# Reviewing a minibinder against YhbY

The target is YhbY, an RNA-binding protein involved in ribosome assembly, from a Marinimicrobia bacterium.

Target sequence: MEINSKQKQLLKGVAHNTKPSIIIGKDGLTPGTLQSIKKALESKELIKIKFNAFKDSKNELAKNIELETKSSIISKIGNVFIYFRQNPDIEKRKYFLDKEI

Starting binder, 78 residues: SFKERFIREFLRQNPGLSPQELRVQAFREFFRLLQEQLDQLEREKGGEFSDEETREAFPFSFDDFNDLLRELIREQQQ

The two are predicted to dock like this:
Amino acid sequence: MEINSKQKQLLKGVAHNTKPSIIIGKDGLTPGTLQSIKKALESKELIKIKFNAFKDSKNELAKNIELETKSSIISKIGNVFIYFRQNPDIEKRKYFLDKEI
Amino acid sequence: SFKERFIREFLRQNPGLSPQELRVQAFREFFRLLQEQLDQLEREKGGEFSDEETREAFPFSFDDFNDLLRELIREQQQ
């Protein structure tokens, strides 16, 4: 899904008051952590992932997460990355972003 | 509160919609209004505004809006 710069700014603003949903620690991106990220995206669509470890490689891990979960990185603030994946099931979807504004 | 007034007014204006239709349309209207608010802020600041100014335009969490929306839809359907 393509997300333009205005949509990213809107999502960044909405995400401000949310707590990190997932914390990446010393165990890194395990299959269990990846499954937790997929579940969080499915239910919330917009999540924060905080890297408490792997600070030198966090950008590469963040890219891998984006690919493995088919989500988009909206922004990063220090060690926190904001991810978005719109739910394809309209009955579960919360974020209705217009394609053209 | 603004979000409660927004949801109650929305529900009043759309009495024939199912709970699912109300949820979808309320989310669409919520995001449309937020986009309009950001567009207005952009005009007032001459094209750019800070992350802090963006955050001030969003005074409540989306999770709180969603929770209240579910509650008020359930209340109306009783």
């Amino acid at each position: 899904m393509e997300i333009n710069s205005k949509q990213k700014q809107l999502l960044k603003g909405v995400a401000h008051n949310t707590k990190p949903s997932i914390i990446i620690g010393k165990d890194g991106l395990t299959p269990g952590t990846l499954q937790s990220i997929k579940k969080a995206l499915e239910s919330k669509e917009l999540i924060k992932i905080k890297f408490n470890a792997f600070k030198d490689s966090k950008n590469e891990l963040a890219k891998n997460i984006e690919l493995e979960t088919k989500s988009s990185i909206i922004s990063k603030i220090g060690n926190v990355f904001i991810y978005f994946r719109q739910n394809p099931d309209i009955e579960k979807r919360k974020y209705f972003l217009d394609k053209e504004i | 509160s603004f979000k409660e007034r927004f949801i109650r007014e929305f529900l009043r204006q759309n009495p024939g919609l199912s709970p699912q239709e109300l949820r979808v349309q309320a989310f669409r209207e919520f995001f449309r209004l937020l986009q309009e608010q950001l567009d207005q802020l952009e005009r007032e600041k001459g094209g750019e505004f800070s992350d802090e100014e963006t955050r001030e335009a969003f005074p409540f969490s989306f999770d709180d809006f969603n929770d209240l929306l579910r509650e008020l839809i359930r209340e109306q359907q009783q």

The site on the target has two main parts. An N-terminal helix presents K6, Q9, L10, K12, G13, V14 and H16, with N17 just beyond it. A C-terminal stretch contributes helical I90 and E91, then a loop from R93 to D98. The strand residue I77 also lies at the site.

All structures and binding changes described here are computed predictions, not measurements. Each variant makes one substitution in the parent sequence, meaning the best design up to that point.

## F62→M

Binder F62, in helix 4, rests against target V14, K94 and Y95. The predicted effect of F62→M on binding is essentially nothing, so the parent sequence stays. Methionine keeps V14 and Y95 but loses K94, while binder F27 picks up target Y95 and L97. A flexible hydrophobic chain seems an adequate stand-in for the ring.

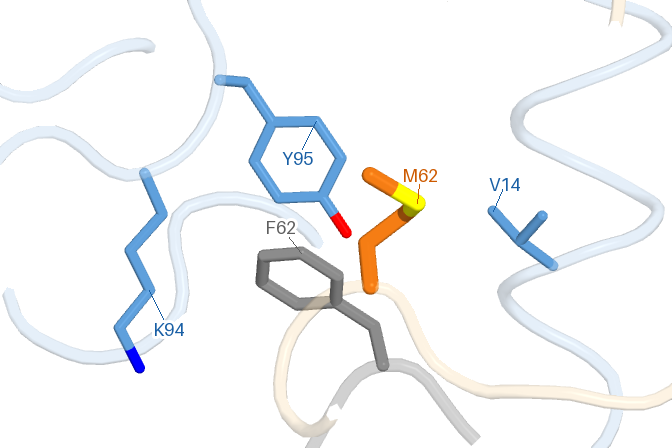
F62→M with the old side chain in gray, the new one in orange, and target V14, K94 and Y95 in blue. Each close-up shows one of several predicted models, with close polar atoms joined by dashes; the text follows the consensus of the predictions, so the two can differ.

## R23→F

Binder R23, in helix 2, hydrogen-bonds to the backbone of target I90, E91 and R93 and leans on E91. With R23→F in place, the binder is predicted to fall far behind the parent sequence. The complex cannot be modelled reliably, so new contacts are unknown. A rigid, nonpolar ring probably suits this polar edge poorly.

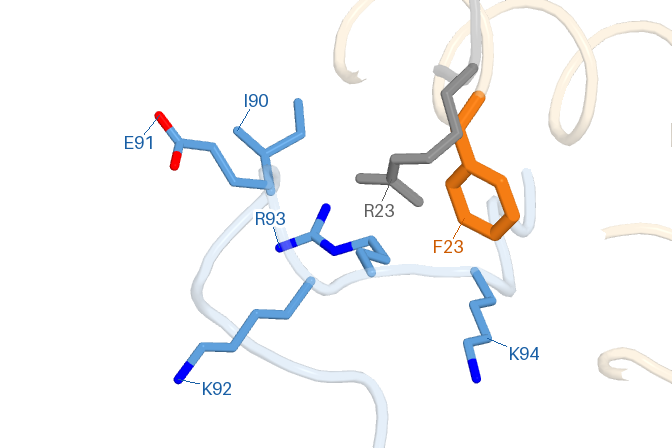
R23→F overlaid on the parent's pose, with target I90, E91, K92, R93 and K94.

## V24→I

Binder V24, in helix 2, touches target I90 and F96. Here V24→I keeps predicted binding steady and is not adopted. Isoleucine meets the same residues, suggesting that its extra carbon fits but adds nothing useful.

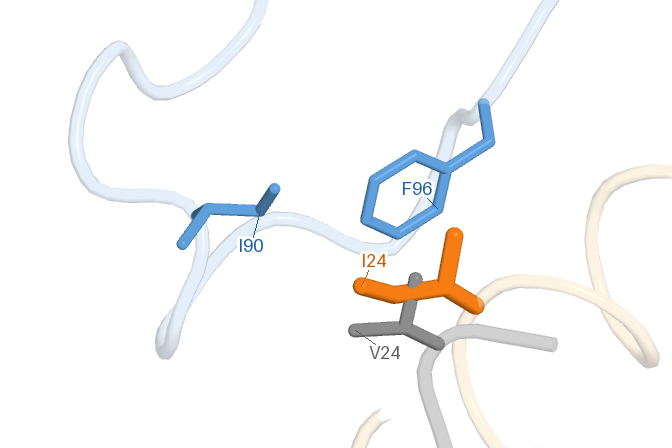
V24→I beside target I90 and F96.

## R23→K

Lysine replaces the binder arginine that bonds to the backbone of target I90, E91 and R93. The R23→K variant does essentially nothing to computed binding, and the parent sequence stands. Lysine only grazes target E91, and the hydrogen bonds disappear. Those bonds therefore look dispensable, at least while a long, positive side chain remains.

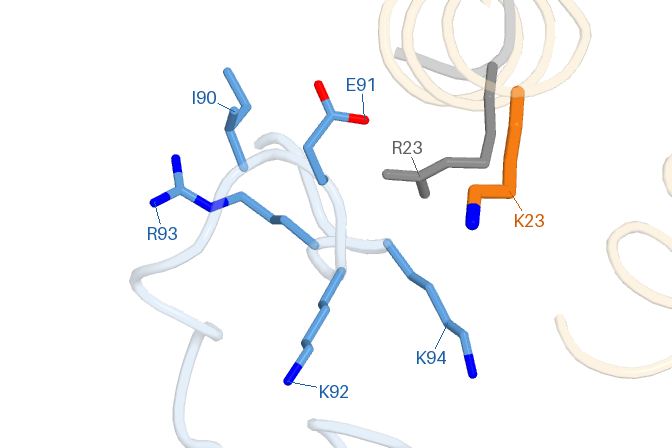
R23→K with target I90, E91, K92, R93 and K94.

## R23→A

Alanine removes both the charge of binder R23 and its reach toward target I90, E91 and R93. With R23→A in place, the binder is expected to underperform the parent sequence. Its placement on the target is uncertain. Taken with lysine and phenylalanine, the result suggests that a flexible, positive chain matters more here than particular hydrogen bonds.

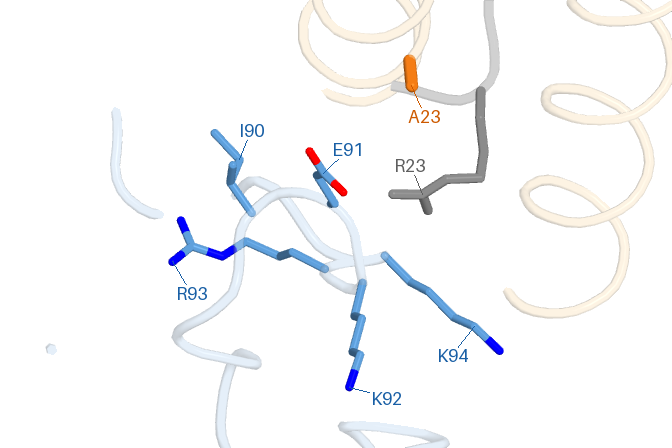
R23→A near target I90, E91, K92, R93 and K94.

## R55→V

Binder R55, in helix 3, lies against target H16 and hydrogen-bonds to it. Here R55→V leaves modelled binding about level and is not carried forward. Valine still touches H16 without the bond, so simple surface contact may be what counts.

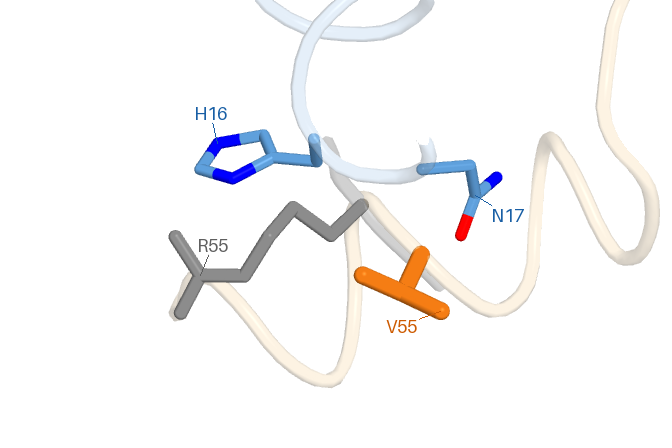
R55→V with target H16 and N17.

## F27→Y

Binder F27, in helix 2, sits against target K94 and F96. The predicted effect of F27→Y is a large improvement in binding, and this variant becomes the parent sequence.

Tyrosine keeps the same partners. Elsewhere, binder F31 gains target K94, and binder Q35 hydrogen-bonds to the backbone of target F96 and D98, while binder R23 loses its bonds to target I90 and R93. The hydroxyl has no identified bonding partner, so its contacts do not directly explain the gain. A ring with a polar tip may help the target loop settle along helix 2.

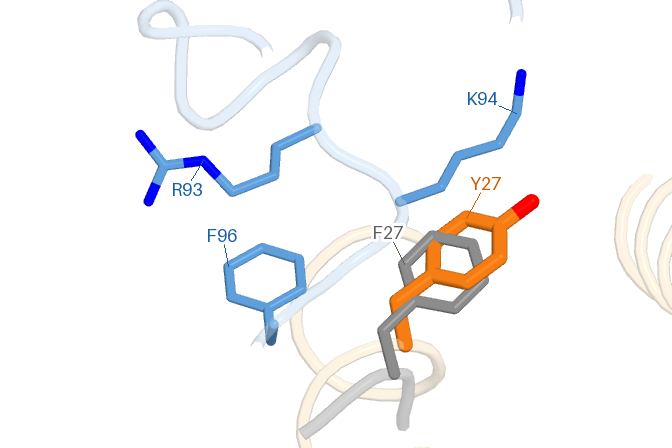
F27→Y with target R93, K94 and F96.

## F62→Y

This substitution adds a hydroxyl to the binder ring that meets target V14, K94 and Y95. With F62→Y in place, the binder is predicted to perform far below the new parent sequence. Tyrosine retains those contacts and adds a hydrogen bond to the K94 backbone, but binder Q35 loses its bonds to the target loop, and binder F31 trades target K94 for L11. Accommodating the hydroxyl may shift the loop at a cost the new bond cannot repay.

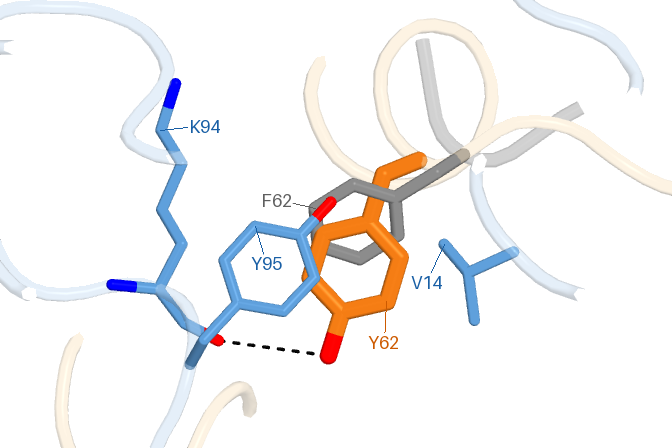
F62→Y with target V14, K94 and Y95.

## Y27→Q

Binder Y27 holds its ring against target K94 and F96. Here Y27→Q sharply lowers predicted binding. No dependable bound arrangement emerges, but polarity without the ring appears insufficient.

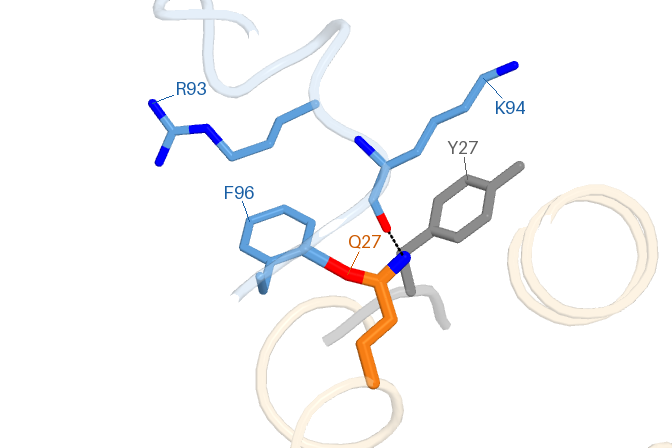
Y27→Q near target R93, K94 and F96.

## F60→Q

Binder F60, in the loop before helix 4, hydrogen-bonds through its backbone to target N17. The computed effect of F60→Q is to reduce binding greatly, leaving the geometry of the complex uncertain. Glutamine could make the same backbone bond, so that contact does not explain the loss. The ring may instead support the binder's own loop.

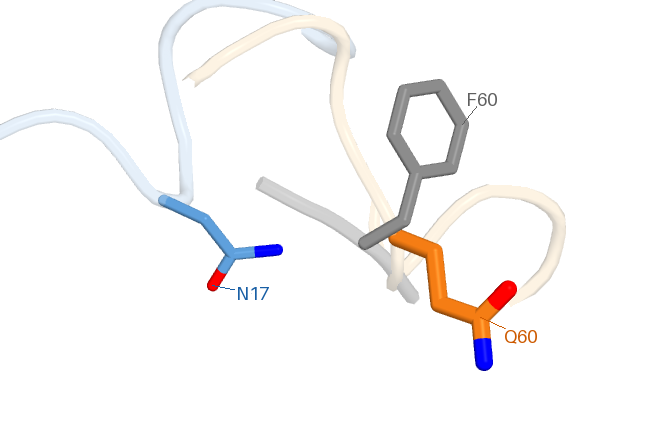
F60→Q overlaid on the parent's pose, with target N17.

## Y27→D

A short, acidic side chain replaces the binder ring that spans target K94 and F96. With Y27→D in place, the binder is modelled as far weaker than the parent sequence. Aspartate touches only F96, and binder F31 and N66 also lose target K94. No salt bridge forms, suggesting that this lysine is better met by a broad side chain than by a short one of opposite charge.

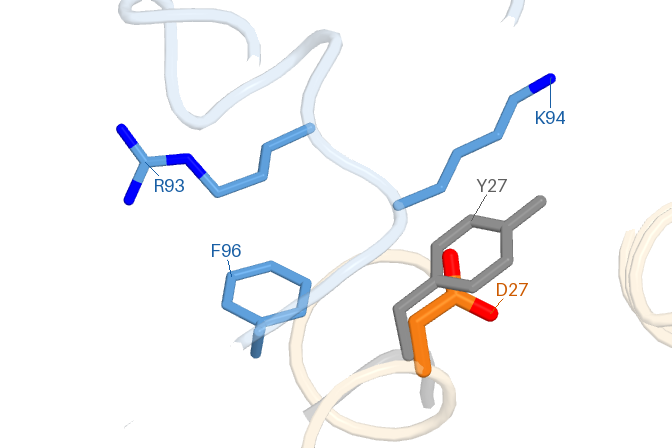
Y27→D with target R93, K94 and F96.

## F62→W

Tryptophan enlarges the binder ring lying against target V14, K94 and Y95. Here F62→W lowers expected binding by a wide margin. The indole keeps V14 and Y95 and hydrogen-bonds to Y95, but loses K94, while binder Q35 loses its bond to target D98. As with tyrosine, added bulk and polarity seem to disturb a snug hydrophobic fit.

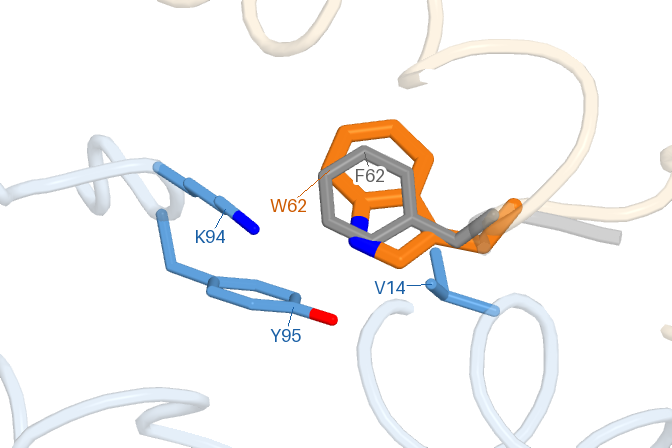
F62→W with target V14, K94 and Y95.

## S50→R

Binder S50, in the loop just before helix 3, makes only glancing contact with target Q9. The S50→R variant greatly reduces predicted binding and yields no trustworthy model of the complex. So slight a contact cannot account for this. Serine often caps the start of a helix, and arginine may fail in that structural role.

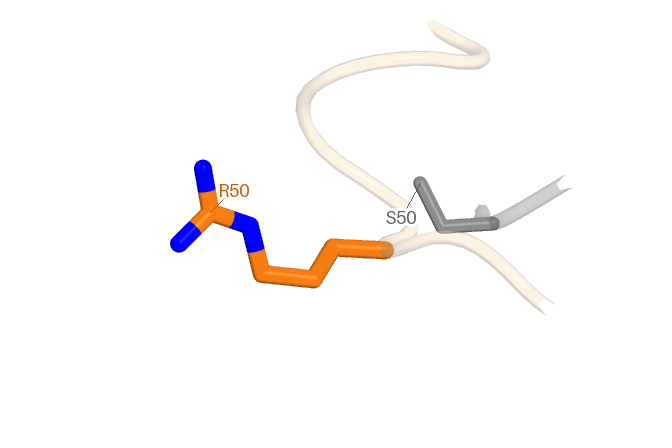
S50→R, with no target residue close enough to be drawn.

## R28→E

Binder R28, in helix 2, lies against target F96. With R28→E in place, the binder is predicted to trail the parent sequence badly, and its new contacts cannot be assigned. Arginine can pair favorably with an aromatic face, whereas a negative carboxylate probably cannot.

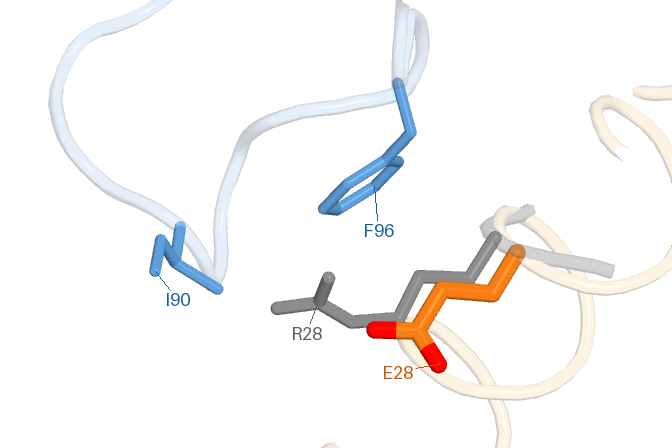
R28→E overlaid on the parent's pose, with target I90 and F96.

## R28→V

The same binder arginine, next to target F96, becomes a small hydrophobic residue. Here R28→V steeply lowers computed binding, again without a reliable placement. Negative charge alone thus cannot explain both results. Arginine's reach or positive charge may be needed, and valine is also a poorer helix former.

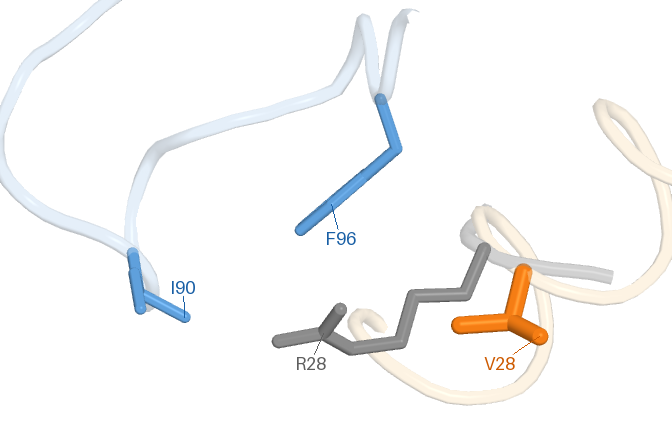
R28→V overlaid on the parent's pose, with target I90 and F96.

## Y27→R

Arginine replaces the binder tyrosine that contacts target K94 and F96. The predicted effect of Y27→R is to reduce binding, though less than glutamine or aspartate does. Arginine keeps both partners and hydrogen-bonds to the backbone of target R93. Among other shifts, binder F31 loses target K94 and binder Q35 loses its bond to target D98. A long chain with a flat end may partly imitate the ring.

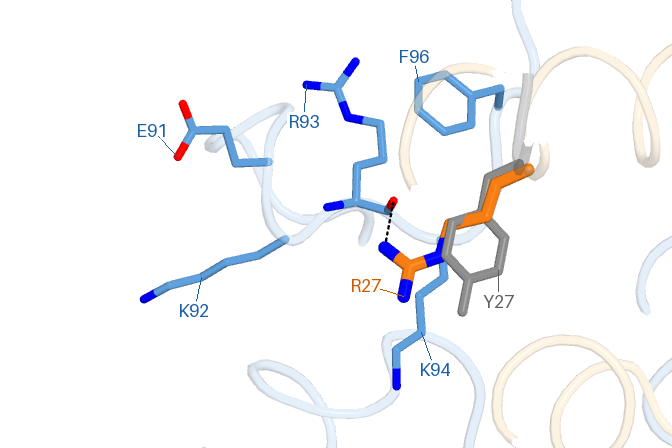
Y27→R with target E91, K92, R93, K94 and F96.

## R55→Y

In the current parent sequence, binder R55 touches target H16 without a hydrogen bond. With R55→Y in place, the binder is predicted to outperform the parent sequence, and the substitution is kept. Tyrosine covers target G13 as well as H16, and binder D51 gains a hydrogen bond to target Q9. The gain comes despite losing the contacts of binder F31, Q35 and the F49 backbone with target K94, D98 and Q9, respectively. Glycine leaves an open patch on the target helix, which a broad ring plausibly fills better than arginine or valine.

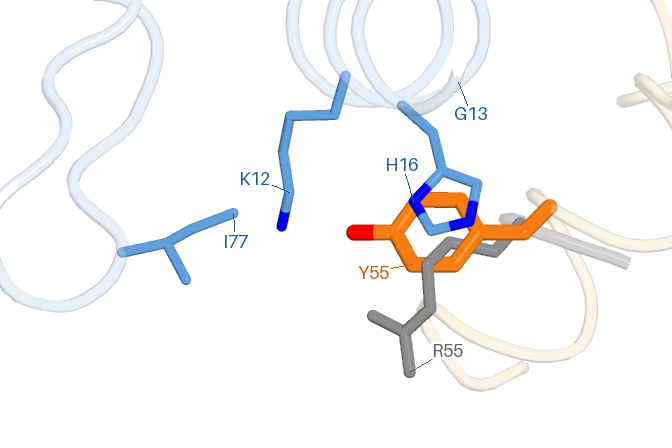
R55→Y with target K12, G13, H16 and I77.

## F27→Y + R55→Y

The best design overall carries F27→Y + R55→Y. It is predicted to bind far better than the starting binder, and its interface is modelled with confidence.

Final sequence: SFKERFIREFLRQNPGLSPQELRVQAYREFFRLLQEQLDQLEREKGGEFSDEETYEAFPFSFDDFNDLLRELIREQQQ

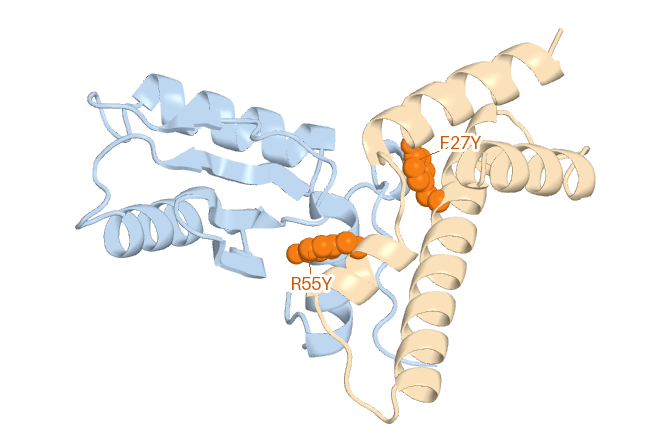
The whole final complex, with the target in pale blue, the binder in pale orange, and the side chains from F27→Y + R55→Y as orange spheres.

## What YhbY wants from a binder

Along the target's N-terminal helix, the predictions favor hydrophobic cover with polar edges. Binder F31, L38, Y55 and F58 together cover target L10, G13, V14 and H16. Binder D39 and E42 form salt bridges with target K6, as binder D51 does with target K12. Of these binder positions only 55 is tested, and tyrosine does best there.

Against the target's C-terminal loop, the predictions favor tyrosine at binder position 27, arginine at 28 and phenylalanine at 62. In the starting background, methionine also serves at 62, isoleucine at 24 and lysine at 23. Binder S50 and F60 are worth keeping, possibly for the binder's own shape.

The predictions argue against short polar residues or arginine at 27, tyrosine or tryptophan at 62, glutamate or valine at 28, and alanine or phenylalanine at 23. They favor preserving the fit around target K94, Y95 and F96 over adding a hydrogen bond that disturbs it.